Designing a minibinder against a Branchiostoma CUB and sushi domain protein

The target is CUB and sushi domain-containing protein 3-like from Branchiostoma, possibly a single domain of it: MLWCWKLILVTTWMLHRHTGHAQEWGDCGGNITGQSSGFVHSPNYPGRYSNNLDCTWTIEVNEWEGVSLTPVSFNLEENFDWLGVYKKGVDNFISLGLFTGTNFTEKLVAWSHTIRLVFRTDYSYSEDGFKIHFEGNKITEKI

The starting binder has 73 residues: VKLSLAEREELYRISQKIAAEVAPFLAEAARQGGMSAELLQELIAFLQRQAAQAESEDERRMYEQRIRYFRAQ

Folding the sequences together gives this model.
Amino acid sequence: MLWCWKLILVTTWMLHRHTGHAQEWGDCGGNITGQSSGFVHSPNYPGRYSNNLDCTWTIEVNEWEGVSLTPVSFNLEENFDWLGVYKKGVDNFISLGLFTGTNFTEKLVAWSHTIRLVFRTDYSYSEDGFKIHFEGNKITEKI
Amino acid sequence: VKLSLAEREELYRISQKIAAEVAPFLAEAARQGGMSAELLQELIAFLQRQAAQAESEDERRMYEQRIRYFRAQ
């Protein structure tokens, strides 16, 4: 009896995750859990982002998966507006990259189930911002 | 040209330093109810001195980028 109910709940939960196709997160930060894929974009996207932003997204996929990030678009004020990408370590977050201008163009594979994006803008110029696709990938080989 | 992670971290550090140096001027502008021409000229002169003393070409160019922004205001 108990096993059947747990199986039903897990199955329902997994189906909802799969039917959440193309979900997007565009508020200034947030916690993204229970999703195998989706998009994160700068506030106002596809319009220009605001000055003086400090936005943090935390993305958590399944424990057995690694997060991959694929930039759909990326245009920040070069040198002064930044997107930092971090993975969860034991007691801290570890930098995987810092991106500005138009220099985030290639897929980033984190090899971690938890990723943090930190978007910071200064008092000056804004650009069209970013949209990034995230997905959980099975870890099939160790490096 | 690809920059190493260490090079990107250095540019990020410089951007944070410049933001911290500019912050007092912006705070004073807020107290005055806006950026006066006098305060703006003080800020530009400060950034010009910092550009002249920059330890790297990247840092110098970043100060010049900020000077261009404030001159357009």

On the target, the site spans strand residues Trp82, Leu98 and Arg120 and loops bearing Phe80 and Tyr123, with acidic Glu77 and Asp122 alongside. The binder meets it with helices 1 and 3. Every structure and outcome here is an in silico prediction, with nothing measured. Each design is compared with its parent, the best sequence so far.

1. We begin with binder substitutions Leu5 to Asn and Arg66 to Trp. Leu5 touches target Gly97. Arg66 forms salt bridges with target Glu77 and Asp122, hydrogen-bonds to Ser124 and lies against Phe80 and Tyr123. The calculation strongly disfavors the design and yields no reliable complex. Losing a positive charge beside acidic residues is a plausible cause, though Asn5 may contribute.

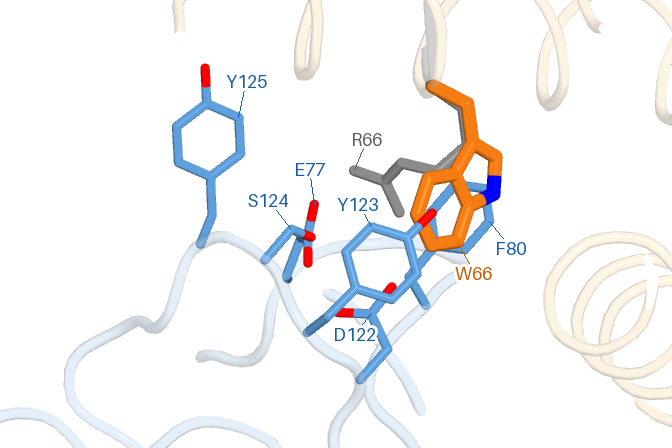
Arg66 to Trp, overlaid on the parent's pose, with the old side chain gray, the new one orange, and target residues including Glu77 and Asp122 blue. Dashes in these pictures mark polar contacts in a single prediction; some don't hold up in repeat predictions, and the text doesn't count them.

2. Next come Leu11 to Met, in helix 1 against target Trp82, and Arg66 to Asn, at those same salt bridges. Predicted binding is greatly reduced, and the binder's placement is uncertain. Asn is probably too short and lacks the charge to replace Arg, but Met11's effect is not isolated.

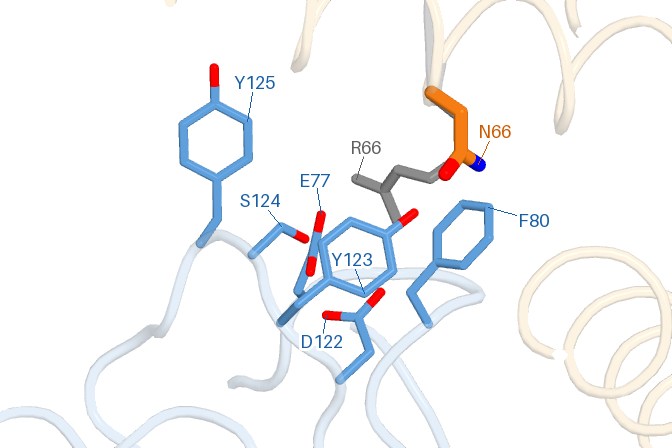
Arg66 to Asn, overlaid on the parent's pose, near target Glu77, Phe80 and Asp122.

3. Tyr12 to Asp changes a residue that rests on target Trp82 and Leu98 and hydrogen-bonds to Arg120. Phe70 to Leu changes one touching target Tyr123. This design underperforms badly in silico, with no dependable pose. Both substitutions remove aromatic rings, and Asp probably puts charge against a hydrophobic patch.

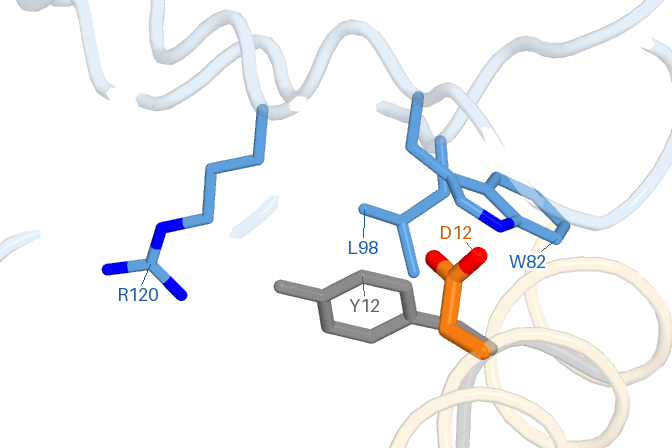
Tyr12 to Asp, overlaid on the parent's pose, beside target Trp82, Leu98 and Arg120.

4. Now take Arg8 to Gln, where the old side chain contacts target Leu98 and Phe99, with Arg66 to Lys, facing the acidic pair. Predicted binding is improved, and this becomes the parent. Gln8 touches Leu98 and hydrogen-bonds to its backbone, while Lys66 keeps Arg's contacts. Binder Tyr69 loses its packing against Tyr123. The new backbone bond may explain the gain, though the substitutions arrive together.

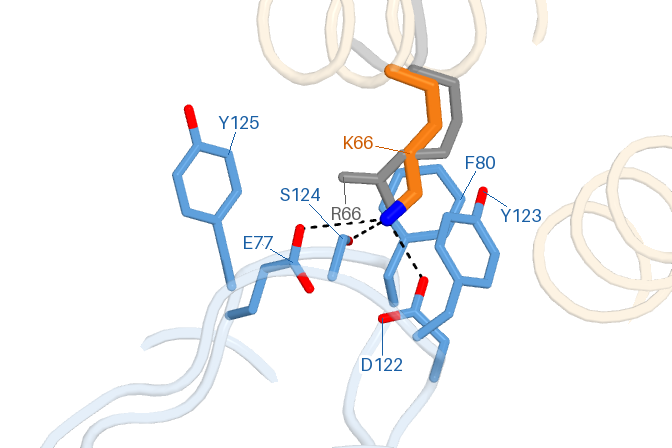
Arg66 to Lys among target Glu77, Phe80, Asp122, Tyr123 and Ser124.

5. Val22 to Ile enlarges a helix 1 residue touching target Tyr123, and Lys66 to Ile replaces the partner of Glu77 and Asp122. The pair is heavily disfavored by the calculation, and no convincing complex emerges. Ile66 can make neither salt bridges nor side-chain hydrogen bonds, which probably matters, although Ile22 might also crowd the interface.

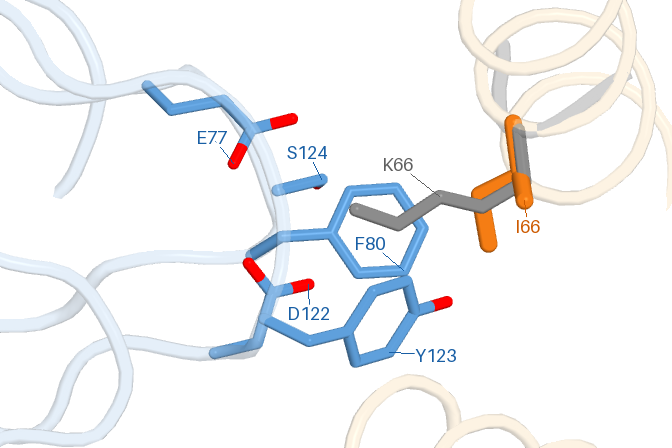
Lys66 to Ile, overlaid on the parent's pose, near target Glu77, Phe80 and Asp122.

6. Early in helix 1, we try Leu5 to Asn and Glu9 to Lys. In this parent, Leu5 meets target Ser95 and Glu9 leans on Leu98. Predicted binding is reduced. Asn5 makes no lasting contact and Lys9 only grazes Leu98, suggesting that packing at this edge is useful.

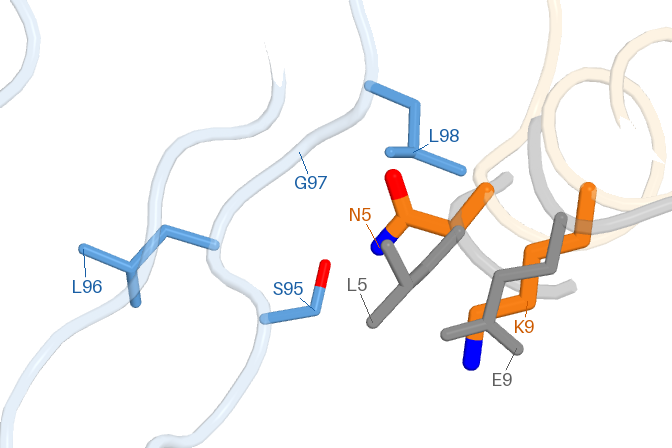
Glu9 to Lys and Leu5 to Asn beside target Ser95, Gly97 and Leu98.

7. Gln8 to Tyr alters the residue bonded to target Leu98's backbone, while Lys66 to Glu reverses the charge facing Glu77 and Asp122. The design underperforms by a wide margin in silico and cannot be placed with confidence. Repulsion between acidic groups is a likely reason, perhaps compounded by losing Gln8's bond.

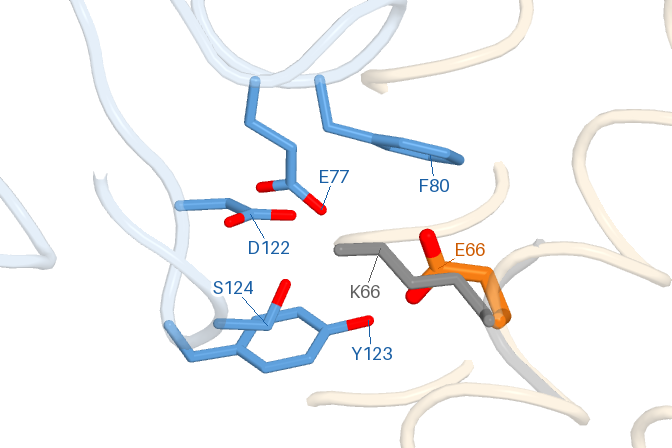
Lys66 to Glu, overlaid on the parent's pose, near target Glu77 and Asp122.

8. Consider Glu9 to Ser and Tyr12 to Met. Both old residues touch target Leu98, and Tyr12 also reaches Trp82 and Arg120. The calculation disfavors this design. Ser9 falls out of contact, and Met12 keeps the hydrophobic contacts without the Arg120 bond. Hydrogen bonds from binder Ser15 to Trp82 and from Gln65 to Asn79 also disappear, so the slimmer side chains may seat the binder less well.

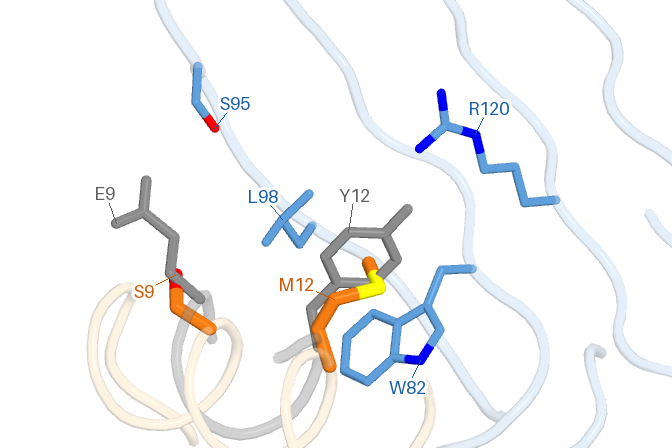
Tyr12 to Met and Glu9 to Ser with target Trp82, Ser95, Leu98 and Arg120.

9. Leu5 to Asn, beside target Ser95, now accompanies Ser15 to Thr. Ser15 touches target Phe80 and hydrogen-bonds to Trp82. Predicted binding is sharply reduced, leaving no trustworthy pose. Asn5 appeared with a milder loss in design 6, so suspicion falls on Thr15, whose branch near the backbone may fit poorly or destabilize the helix.

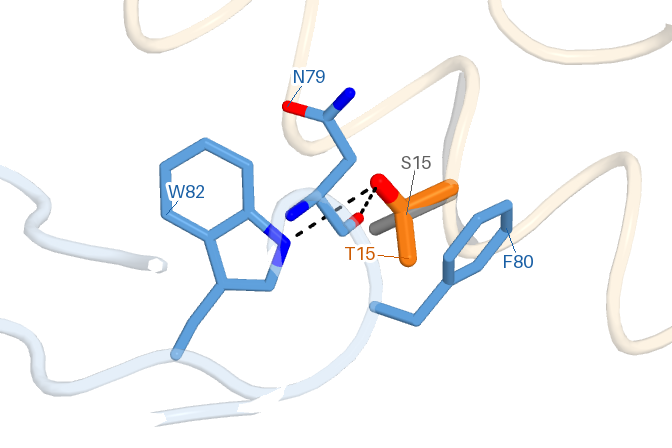
Ser15 to Thr beside target Asn79, Phe80 and Trp82.

10. Tyr12 to Phe removes the hydroxyl from the ring that contacts target Trp82, Leu98 and Arg120. Phe46 to Tyr lies in helix 2, without steady target contact. Predicted binding is essentially unchanged, and the parent stays. Phe12 still covers Trp82 and Leu98, and Tyr46 remains off the interface. The ring therefore seems more important than the Arg120 bond.

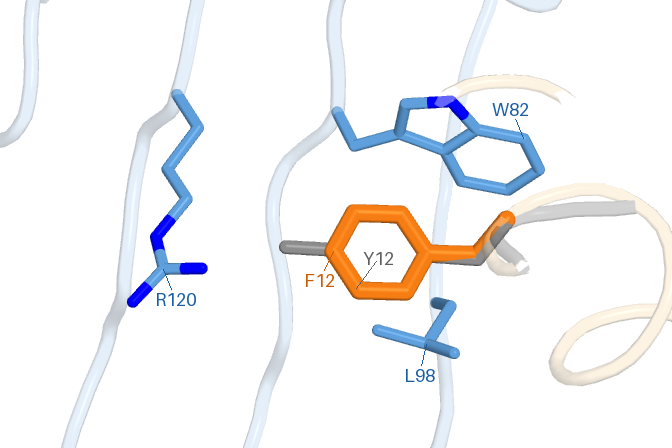
Tyr12 to Phe with target Trp82, Leu98 and Arg120.

11. Tyr12 to Glu places an acid at the target's Trp82 and Leu98 patch, and Lys66 to Phe places a ring at its acidic pair. In silico the design underperforms severely, with no credible binding geometry. Either mismatch, charge against hydrophobic surface or the reverse, could account for this.

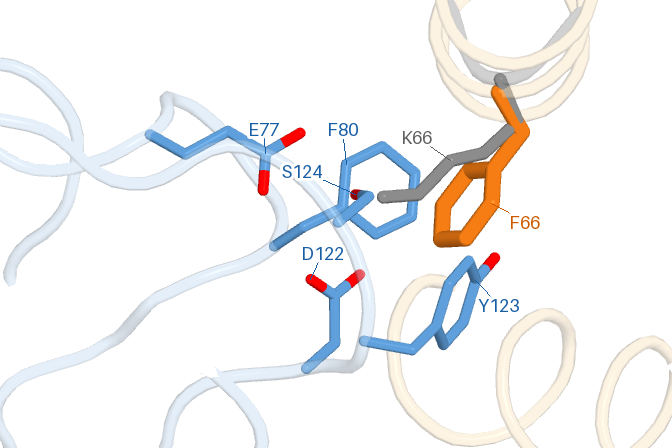
Lys66 to Phe, overlaid on the parent's pose, near target Glu77, Phe80 and Asp122.

12. We turn to Glu9 to Ile, against target Leu98, and Leu26 to Ile, against target Tyr123. The result is disfavored by the calculation. Both isoleucines keep those contacts, but binder Val22 loses Tyr123, and Lys66 loses both Tyr123 and its Glu77 salt bridge. The branched side chains may shift the helices slightly.

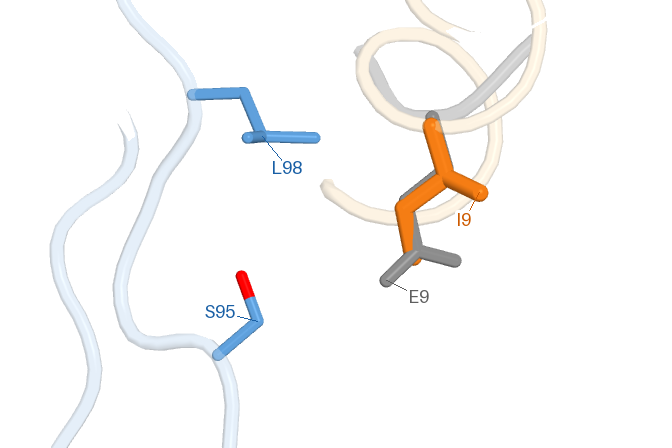
Glu9 to Ile beside target Ser95 and Leu98.

13. Midway along helix 1 come Ser15 to Asn and Ala19 to Ser. Ser15 contacts target Phe80 and Trp82, while Ala19 just brushes Tyr123. This design outperforms the parent in silico and replaces it. Asn15 rests on Trp82 without the hydrogen bond, and Ser19 has no steady contact. Binder Lys2 gains a salt bridge to Glu106, Lys66 bonds to Asn79's backbone, and Tyr69 reaches Phe80. Meanwhile Leu11 leaves Trp82, and Ile18 and Met62 leave Phe80. The gain may come from this resettling, with neither substitution isolated.

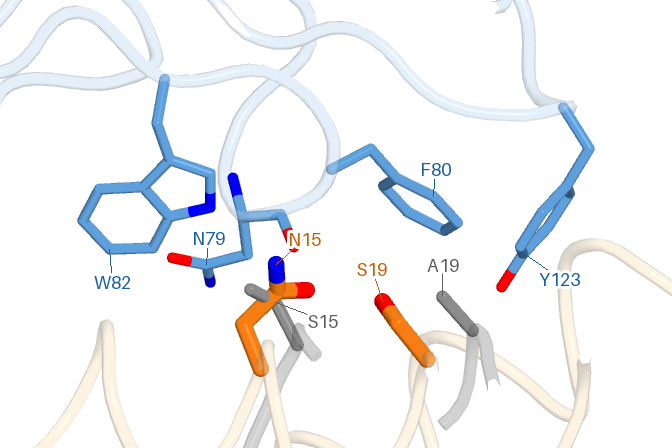
Ser15 to Asn and Ala19 to Ser near target Phe80, Trp82 and Tyr123.

14. In helix 3, we try Gln65 to Ile and Tyr69 to Lys. Gln65 hydrogen-bonds to target Asn79 and Glu78's backbone and touches Phe80. Tyr69 lies across target Phe80, Tyr123, Ser124 and Tyr125, bonding to Tyr123's backbone. Predicted binding is drastically reduced, and the pose becomes unreliable. Together the substitutions probably loosen the grip on both loops.

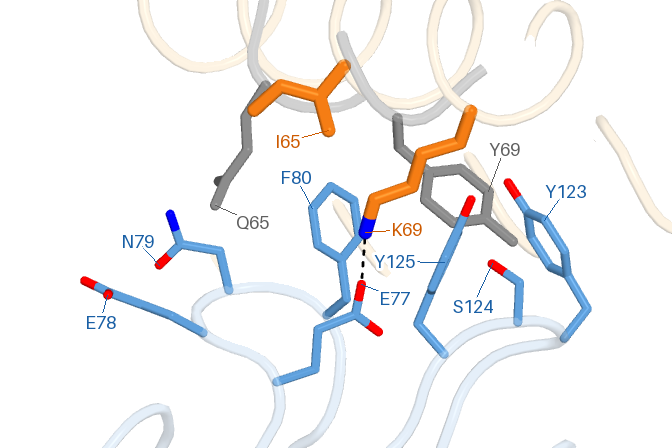
Tyr69 to Lys and Gln65 to Ile near target Asn79, Phe80, Tyr123 and Tyr125.

15. Gln50 to Arg changes a helix 2 residue without steady target contact. Lys66 to Arg changes one that by now touches target Phe80 and bonds to Asn79's backbone. The calculation favors this design, making it the parent. Arg66 keeps the same partners, and Arg50 stays off the interface. Binder Leu11 regains Trp82, while Gln65 loses its Glu78 bond and Tyr69 leaves Phe80. These contacts do not clearly explain the gain.

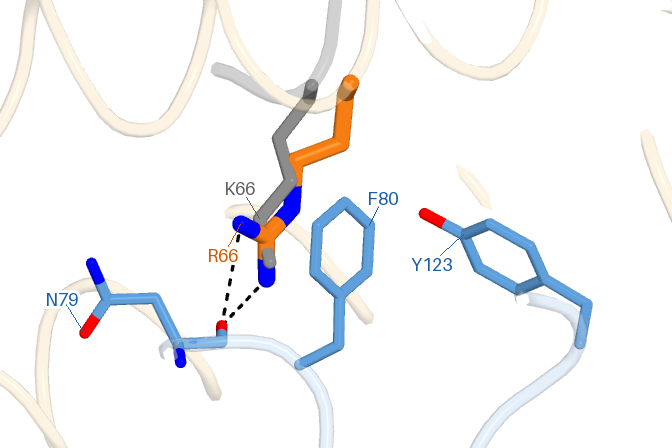
Lys66 to Arg with target Asn79, Phe80 and Tyr123.

16. Glu9 to Asn and Tyr12 to Leu both shorten residues touching target Leu98, with Tyr12 also meeting Trp82 and Arg120. Predicted binding is much reduced. Asn9 only skims Ser95 and Leu98, Leu12 retains Trp82 and Leu98 but loses Arg120, and binder Gln73 loses a hydrogen bond to Tyr125. Leu may cover the patch less well than a ring, though Asn9 could share the blame.

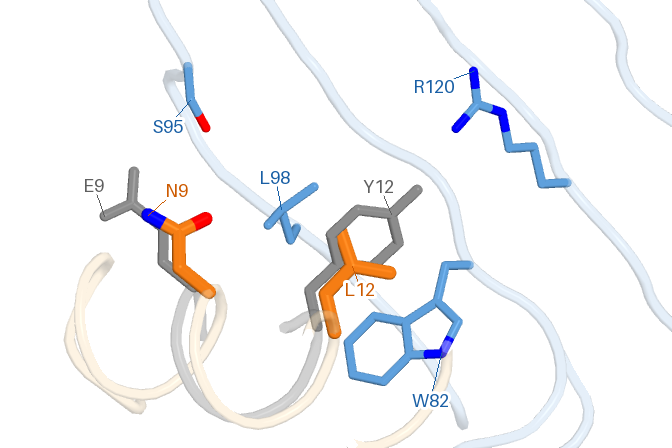
Tyr12 to Leu and Glu9 to Asn with target Trp82, Ser95, Leu98 and Arg120.

The best overall is design 15, which far outperforms the start in silico and has a confidently predicted interface. It carries Arg8 to Gln, Ser15 to Asn, Ala19 to Ser and Gln50 to Arg, with position 66 back at Arg.

Its sequence is: VKLSLAEQEELYRINQKISAEVAPFLAEAARQGGMSAELLQELIAFLQRRAAQAESEDERRMYEQRIRYFRAQ

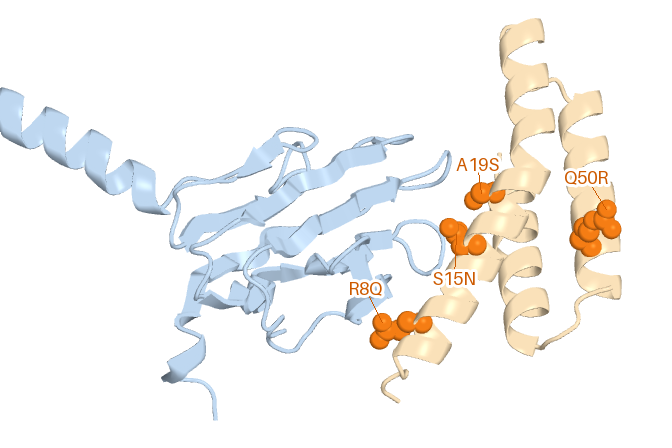
The final complex, with the target pale blue, the binder pale orange, and side chains that differ from the start as orange spheres.

So what do the predictions favor against this target? On binder helix 1, they favor an aromatic ring at 12, Tyr or Phe, over target Trp82 and Leu98. Gln8 bonds to Leu98's backbone, Glu9 lies against Leu98, and Leu11 and Asn15 meet Trp82. Hydrophobic Val22 and Leu26, with Phe70 from helix 3, surround target Tyr123.

On helix 3, they favor a long, positive side chain at 66, Arg or Lys, although in the final model it engages target Asn79 and Phe80 rather than the acidic pair. Polar Gln65 and aromatic Tyr69 hold the target's loops through hydrogen bonds and packing.

The predictions argue against neutral or acidic residues at 66, non-aromatic residues at 12, Thr at 15, the tested replacements of Leu5 and Glu9, and replacing Gln65 and Tyr69 together. Since every design pairs two substitutions, each preference remains an inference.